Client: The target is a DUF4304 domain-containing protein from Bacteroidota, or possibly one domain of it. Its site spans helices, strands and loops, mixing aromatic and polar side chains.

Target sequence: MTTAKDIQTDFIKTYLKPTLKEHGFKTSGQTWWKSKGDFFLVINLQNSQWNSKEELSFCLNIGVALTEKLADKEKKKATYVDLATQVREDAYLTEERQQIKKSQGGWLGYKITDKTNLSEFITDFKIDLEDNILKILNSFETLHDCITFYQKFGFWGDNLKRQIEDCGLKTN

Starting 70-residue minibinder: MSRVQRGIVKFAKIGNKHMGLDYSPNGDYSDKEQKGYVIHYLKVLLANPPKEVTEEDLEDLRYLLKKLEE

Structure prediction before any mutation:
């Protein structure tokens, strides 16, 4: 029988991976990264540990890693351990989209069940990913752009600035 | 509870409130990957602790990090 995980796997294979590849992201497992020179854009899909065959929730951890601070500089890739700053997908969405997601019962971002219509899920998710998240991430041309966006998030904005300063890079 | 367990509880609370983390393991992580996750974010927290984190909290969090890295 088709499980919620089967539907999520299909979502990732048929939509999420191809779409991120079209936007220049590389992938390993459930992490996507795109180099911008001095920094990487990073998207990580995190599953809830409370998922079942009938229902799962997942979120996106989204942020920036500094090229100078990569744990493994020879691989030229970034993972969640490299993130200088990160916030979940809601931080990139309009209030309207946040309310729609909340009304759909996603207790960790997005919800998929064993009854989810994949085409309908993709149509809705596409608004968040392509019209919001990727639009904002692709607008980051410099480290200053990153600081300007993330500075409103308290801890993670402070952490980004601190790590940039640790590298001796200018924040202005 | 043990000092390690106390550190885990403090990390979970502080991480959720200030860093937007769920301490609960990523559903896809092995025990080794989850340990790496905790070590990483614990180091991030300790490098820039929120104002409300007490010195007692910091001592327990540093102890936790020490035990995880042994």
């Amino acid at each position: 029988m088709t499980t919620a995980k089967d539907i999520q796997t299909d979502f990732i294979k048929t939509y999420l991976k191809p779409t991120l590849k079209e936007h220049g992201f590389k992938t390993s497992g459930q992490t996507w990264w795109k180099s911008k020179g001095d920094f990487f854009l990073v998207i990580n899909l995190q599953n809830s540990q409370w998922n079942s065959k009938e229902e799962l929730s997942f979120c996106l951890n989204i942020g920036v890693a500094l090229t100078e601070k990569l744990a493994d500089k020879e691989k030229k890739k970034a993972t969640y351990v490299d993130l200088a700053t990160q916030v979940r997908e809601d931080a990139y969405l309009t209030e309207e989209r946040q309310q729609i997601k909340k009304s759909q019962g996603g207790w960790l971002g997005y919800k998929i069940t064993d009854k989810t219509n994949l085409s309908e899920f993709i149509t809705d998710f596409k608004i968040d990913l392509e019209d919001n998240i990727l639009k904002i991430l692709n607008s980051f041309e410099t480290l200053h752009d990153c600081i300007t966006f993330y500075q409103k998030f308290g801890f993670w904005g402070d952490n980004l600035k601190r790590q940039i300063e640790d590298c001796g890079l200018k924040t202005n | 509870m043990s000092r390690v367990q106390r550190g885990i509880v403090k990390f979970a609370k502080i991480g959720n409130k200030h860093m937007g983390l769920d301490y609960s393991p990523n559903g896809d992580y092995s025990d080794k990957e989850q340990k790496g996750y905790v070590i990483h974010y614990l180091k991030v927290l300790l490098a820039n602790p929120p104002k409300e984190v007490t010195e007692e909290d910091l001592e327990d969090l540093r102890y936790l990090l020490k035990k995880l890295e042994e």

How do they meet?

Consultant: All structures and binding effects here are computed, not measured. The binder's M19, in helix 1, and V44, in helix 2, rest against target F155 and W156. In the intervening loop, D22 forms a salt bridge with target R88. Each trial alters the best binder so far, called the reference.

Client: Trial 1 changes M to W at position 19 and N to L at position 48. Upgrade or downgrade?

Consultant: A predicted downgrade. W19 still meets target F155 and W156 but loses the backbone hydrogen bond to W156. L48, in a loop, settles against target F155, N159 and R162, which asparagine only grazes. However, the binder shifts, and its G27 and D28 lose their hydrogen bonds to target N47.

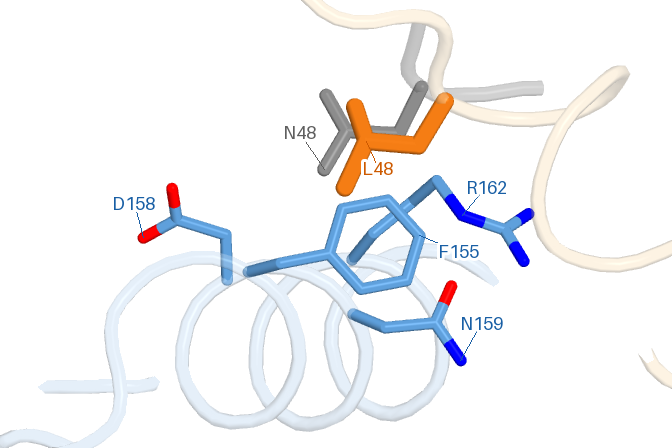
N to L at position 48 beside target F155, D158, N159 and R162, with the old side chain gray, the new orange and the target's residues blue. Dashes in these pictures mark polar contacts in a single prediction; the text follows the consensus of the predictions, so the two can differ.

Client: Could trial 2, M to H at position 19 and Y to R at position 29, weaken the interaction?

Consultant: Yes, it is predicted to weaken it greatly. No reliable pose emerges. Both substitutions put more polar groups where the reference touches aromatic rings, M19 at target F155 and W156 and loop residue Y29 at target Y80, which may spoil the packing.

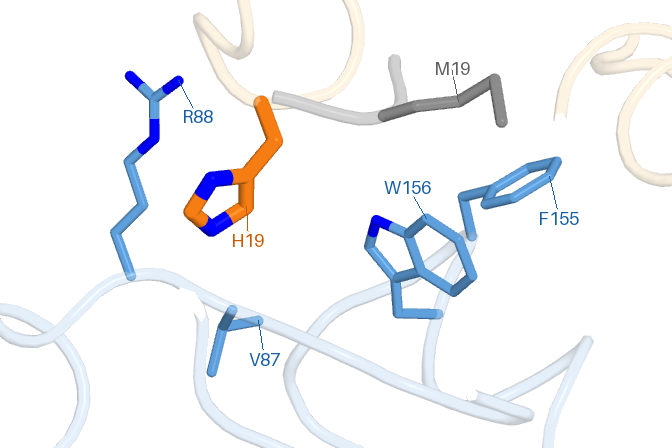
M to H at position 19, overlaid on the reference pose, near target R88, F155 and W156.

Client: Trial 3 has M to W at position 19, D to H at position 22 and Y to M at position 29. Which binds more strongly, variant or reference?

Consultant: The reference, by a wide predicted margin. The variant's placement is uncertain, but histidine lacks the negative charge that pairs with target R88, and methionine removes the ring lying against target Y80.

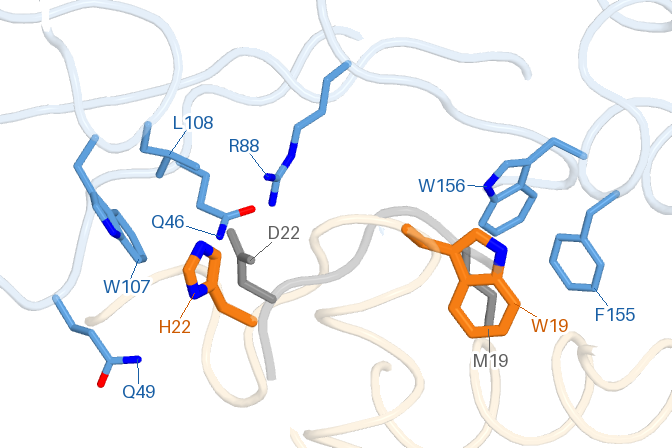
D to H at position 22 and M to W at position 19, with target R88, F155 and W156.

Client: Briefly, trial 4: M to Y at position 19, D to H at position 28, Y to N at position 41, and binding?

Consultant: Predicted to impair it, with no dependable structure. In the reference, D28 pairs with target K5, while Y41 reaches from helix 2 to target Y80, Q86 and W156. Losing either the charge or the ring could contribute.

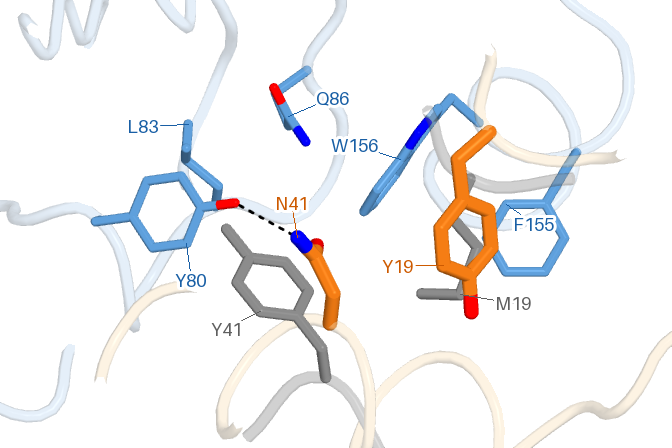
Y to N at position 41 and M to Y at position 19, with target Y80, Q86, F155 and W156.

Client: Does binding survive trial 5 intact, with M to W at position 19 and H to V at position 40?

Consultant: No, modelled binding weakens sharply, and the pose is unresolved. Tryptophan may crowd methionine's spot, and the shorter valine in helix 2 may miss histidine's contact with target V81.

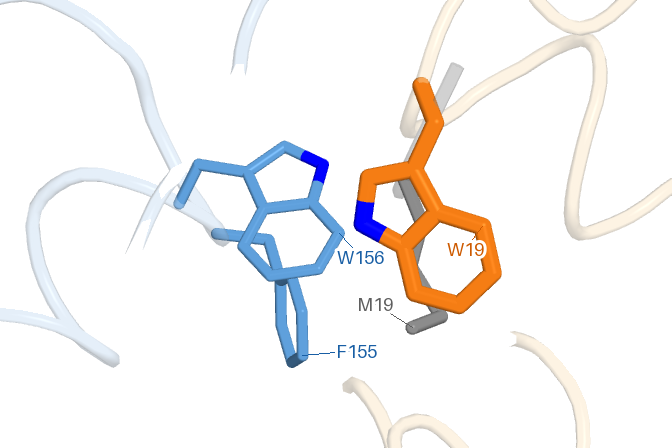
M to W at position 19 beside target F155 and W156.

Client: Trial 6 makes G to P at position 20, E to V at position 33 and L to Y at position 45. Upgrade or downgrade?

Consultant: A large predicted downgrade. The original residues only brush target R88, Y80 and F155, respectively, and the variant cannot be placed reliably, so contacts explain little. Proline might restrict a loop that needs glycine's flexibility.

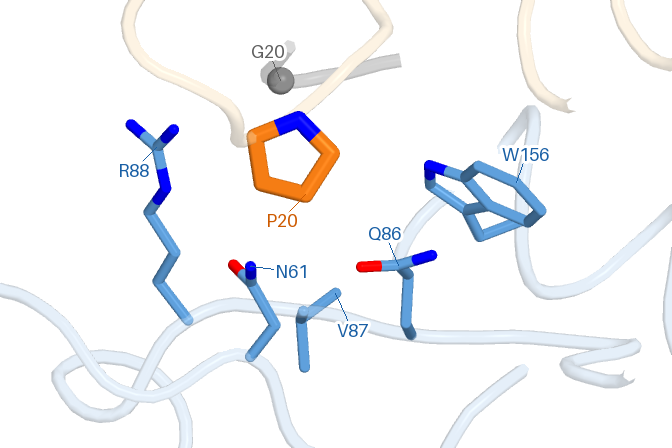
G to P at position 20 near target Q86, R88 and W156.

Client: Could trial 7 weaken binding, with M to W at position 19, P to E at position 25 and N to S at position 26?

Consultant: Yes, weakening is expected. W19 again lacks the backbone hydrogen bond to target W156. Neither new loop residue holds a contact, whereas N26 lies against target Q46. The binder shifts, reaching target W50 and L108 but giving up hydrogen bonds to N47.

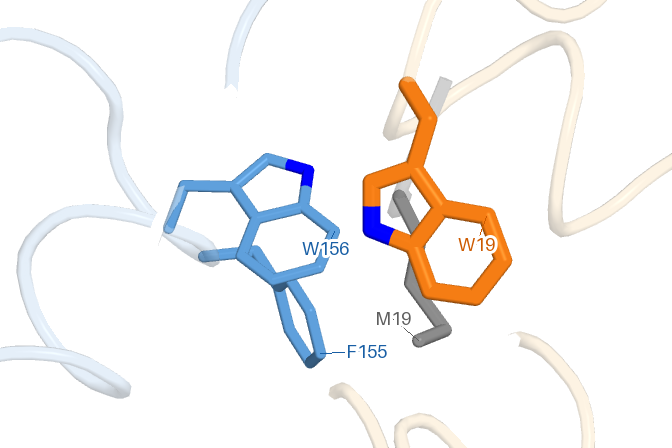
M to W at position 19 with target F155 and W156.

Client: How does trial 8, M to G at position 19 and Y to F at position 37, rank against the reference?

Consultant: The reference is predicted to bind more strongly. The variant has no trustworthy pose. Glycine leaves no side chain for target F155 and W156, while phenylalanine keeps the helix 2 ring that meets target Y80 but drops its hydroxyl.

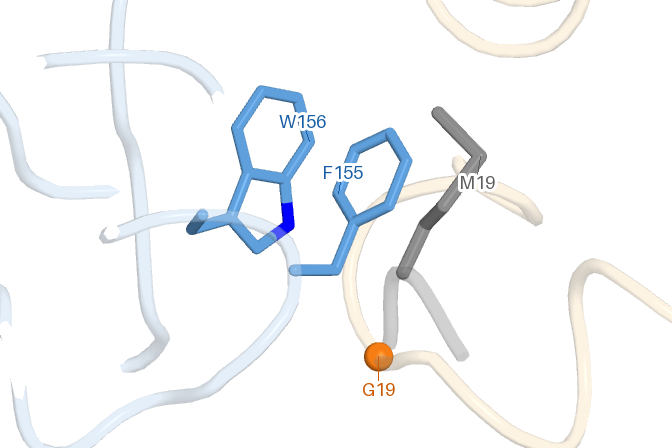
M to G at position 19, overlaid on the reference pose, beside target F155 and W156.

Client: Briefly, what does trial 9, Q to Y at position 34 and E to D at position 52, do to binding?

Consultant: It greatly improves predicted binding, and this variant becomes the reference. In helix 2, Y34 lies against target Q49, where glutamine has no lasting contact. Loop position 52 has none before or after. The binder shifts, trading hydrogen bonds to target N47 for ones from D28 to target Q49 and from Y37 to target N44. That rearrangement may explain the gain, but neither substitution is tested alone.

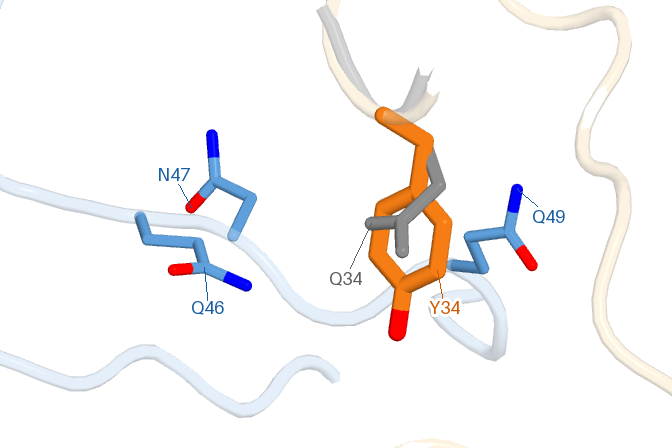
Q to Y at position 34, with the earlier binder overlaid on the new pose, near target Q46, N47 and Q49.

Client: Does binding survive H to K at position 40 and N to F at position 48 intact in trial 10?

Consultant: No, computed binding falls steeply. K40 hydrogen-bonds to the target backbone at Y80, V81 and L83, but lacks histidine's packing against Y80 and its bond to Q86. F48 touches target R162, as asparagine does. The binder's Y37, V44 and P50 all lose some packing, suggesting that helix 2 sits less snugly.

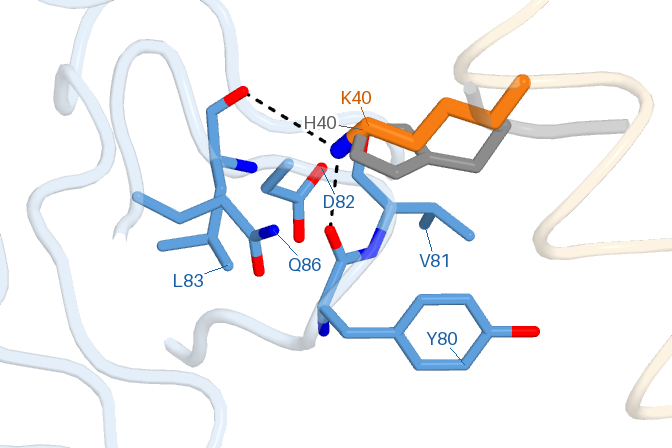
H to K at position 40 among target Y80, V81, L83 and Q86.

Client: Trial 11 brings N to D at position 26, Y to Q at position 34 and N to F at position 48. Upgrade or downgrade?

Consultant: A predicted upgrade, and all three carry forward into the reference. D26 rests against target W50, which asparagine only skims. The restored Q34 keeps contact with target Q49 and bonds to the backbone of N47, so tyrosine is not essential here. F48 extends beyond target R162 to F155, D158 and N159, plausibly because a broad ring covers that helical surface well. Yet F48 also appears in trial 10, so the accompanying substitutions matter.

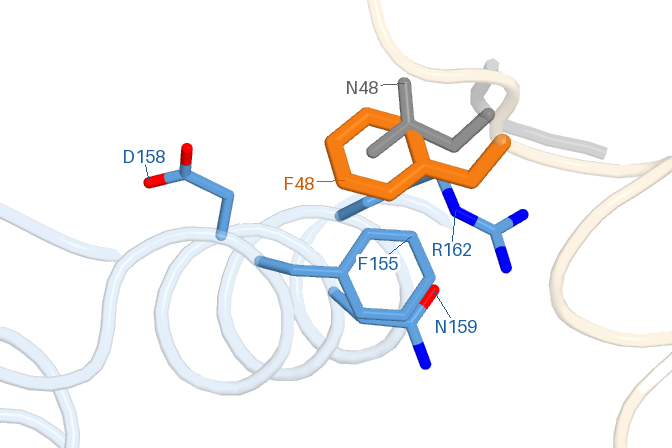
N to F at position 48 beside target F155, D158, N159 and R162.

Client: Could trial 12 weaken the interaction, with L to Y at position 21, D to Y at position 22 and E to D at position 33?

Consultant: Yes, that is the prediction. Y22 meets target W107 but forfeits the salt bridge with R88 and contact with L108. The shorter D33 loses glutamate's hydrogen bond to target Q30. Loop position 21 hardly reaches target R88 either way, so the lost polar pairings seem the likelier cause.

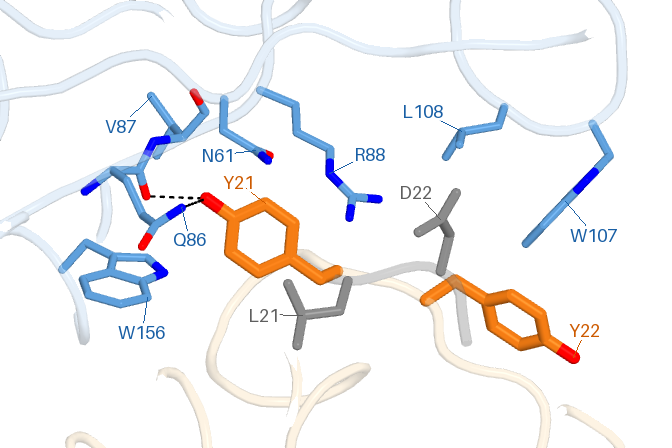
D to Y at position 22 and L to Y at position 21, near target R88, W107 and L108.

Client: Rank trial 13 against the reference: L to Y at position 21, G to K at position 27 and V to F at position 44.

Consultant: The reference is computed to bind far more strongly. The variant's arrangement is unclear. Phenylalanine may be too large for valine's place against target F155 and W156, though the loop substitutions could also interfere.

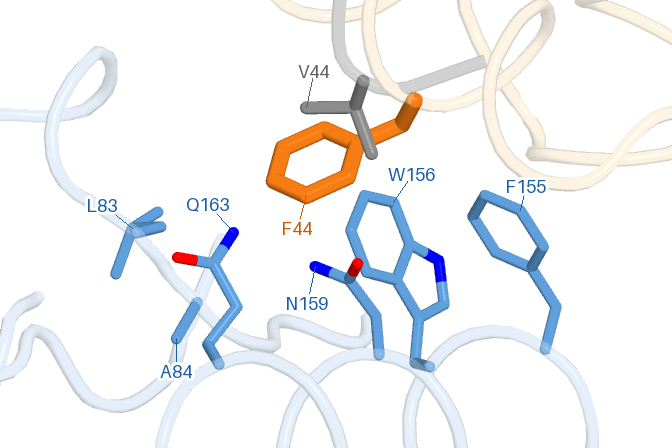
V to F at position 44 near target L83, F155 and W156.

Client: Briefly, trial 14: Q to R at position 5, D to N at position 26, F to L at position 48, and binding?

Consultant: Expected to impair it. Position 5, in helix 1, stays out of steady contact, and L48 touches the same target residues as phenylalanine. Position 26 moves from target W50 to Q46 as the binder shifts, and its loop gains some hydrogen bonds while Y23 loses one to target Q46. These mixed changes single out no cause.

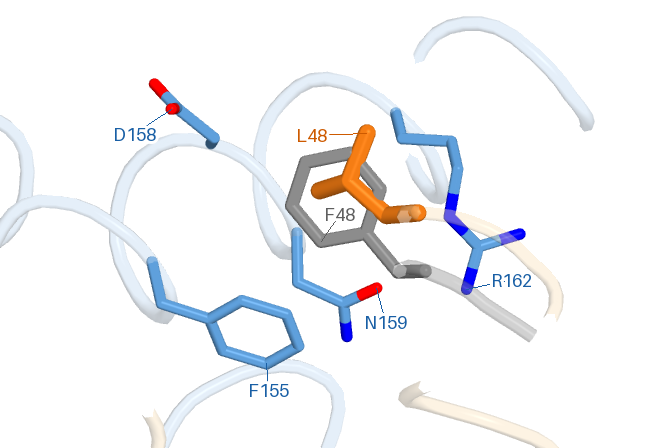
F to L at position 48 beside target F155, D158, N159 and R162.

Client: Does binding survive trial 15 intact, with M to W at position 19 and S to Q at position 24?

Consultant: No, it is predicted to weaken severely, and no convincing pose appears. The reference's small S24 tucks against target W50, with a backbone hydrogen bond to target Q49. Added bulk there or at position 19 may not fit.

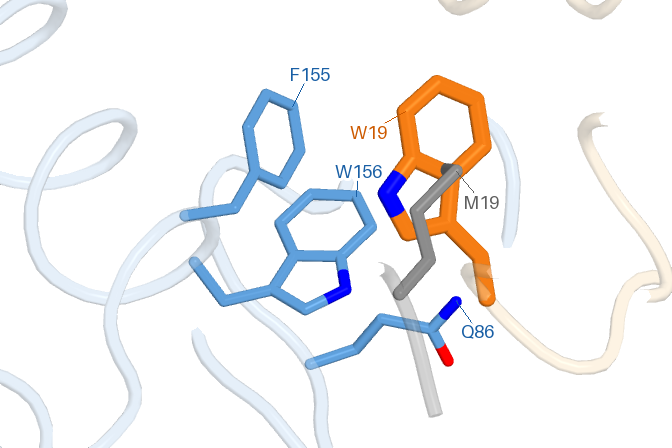
M to W at position 19 near target Q86, F155 and W156.

Client: Trial 16 makes M to V at position 19 and Y to I at position 23. Upgrade or downgrade?

Consultant: A large downgrade in predicted binding. V19 keeps methionine's contacts, whereas loop residue I23 loses tyrosine's hydrogen bond to target Q46 and its packing against Q49. That points toward position 23, although a branched valine could also strain helix 1.

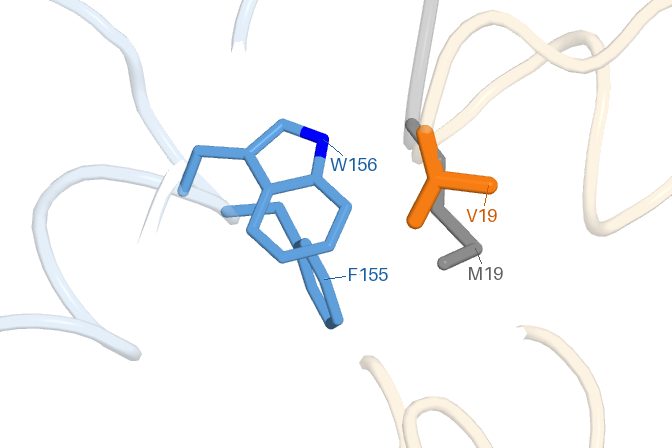
M to V at position 19 beside target F155 and W156.

Client: Which design comes out best overall?

Consultant: The trial 11 design, with a confidently modelled interface and far better predicted binding than the start. Its net substitutions are N to D at position 26, N to F at position 48 and E to D at position 52.

Final sequence: MSRVQRGIVKFAKIGNKHMGLDYSPDGDYSDKEQKGYVIHYLKVLLAFPPKDVTEEDLEDLRYLLKKLEE

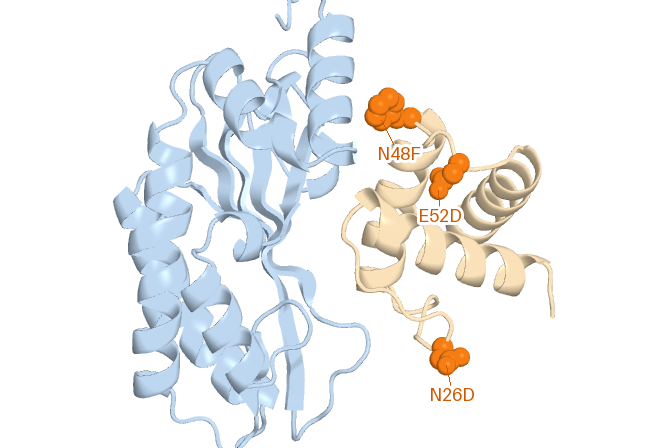
The final complex, with the target pale blue, the binder pale orange and side chains that differ from the start as orange spheres.

Client: What does this target want from a binder?

Consultant: The predictions favor hydrophobic cover around target F155 and W156, supplied by a flexible M19, compact V44 and P50, and an aromatic F48. They also favor rings that can hydrogen-bond: the binder's Y23, Y37, H40 and Y41, engaging the target's polar strands at N44, Q46 and Q86. An acidic D22 pairs with target R88, small S24 and D26 sit against target W50, and the longer polar E33 and Q34 reach target Q30 and N47.

Because substitutions come in groups, each preference is an inference. Still, the predictions favor keeping methionine at position 19, since every variant replacing it fares worse, and avoiding extra bulk at positions 24 and 44, loss of charge at 22, or loss of the rings at 23, 40 and 41.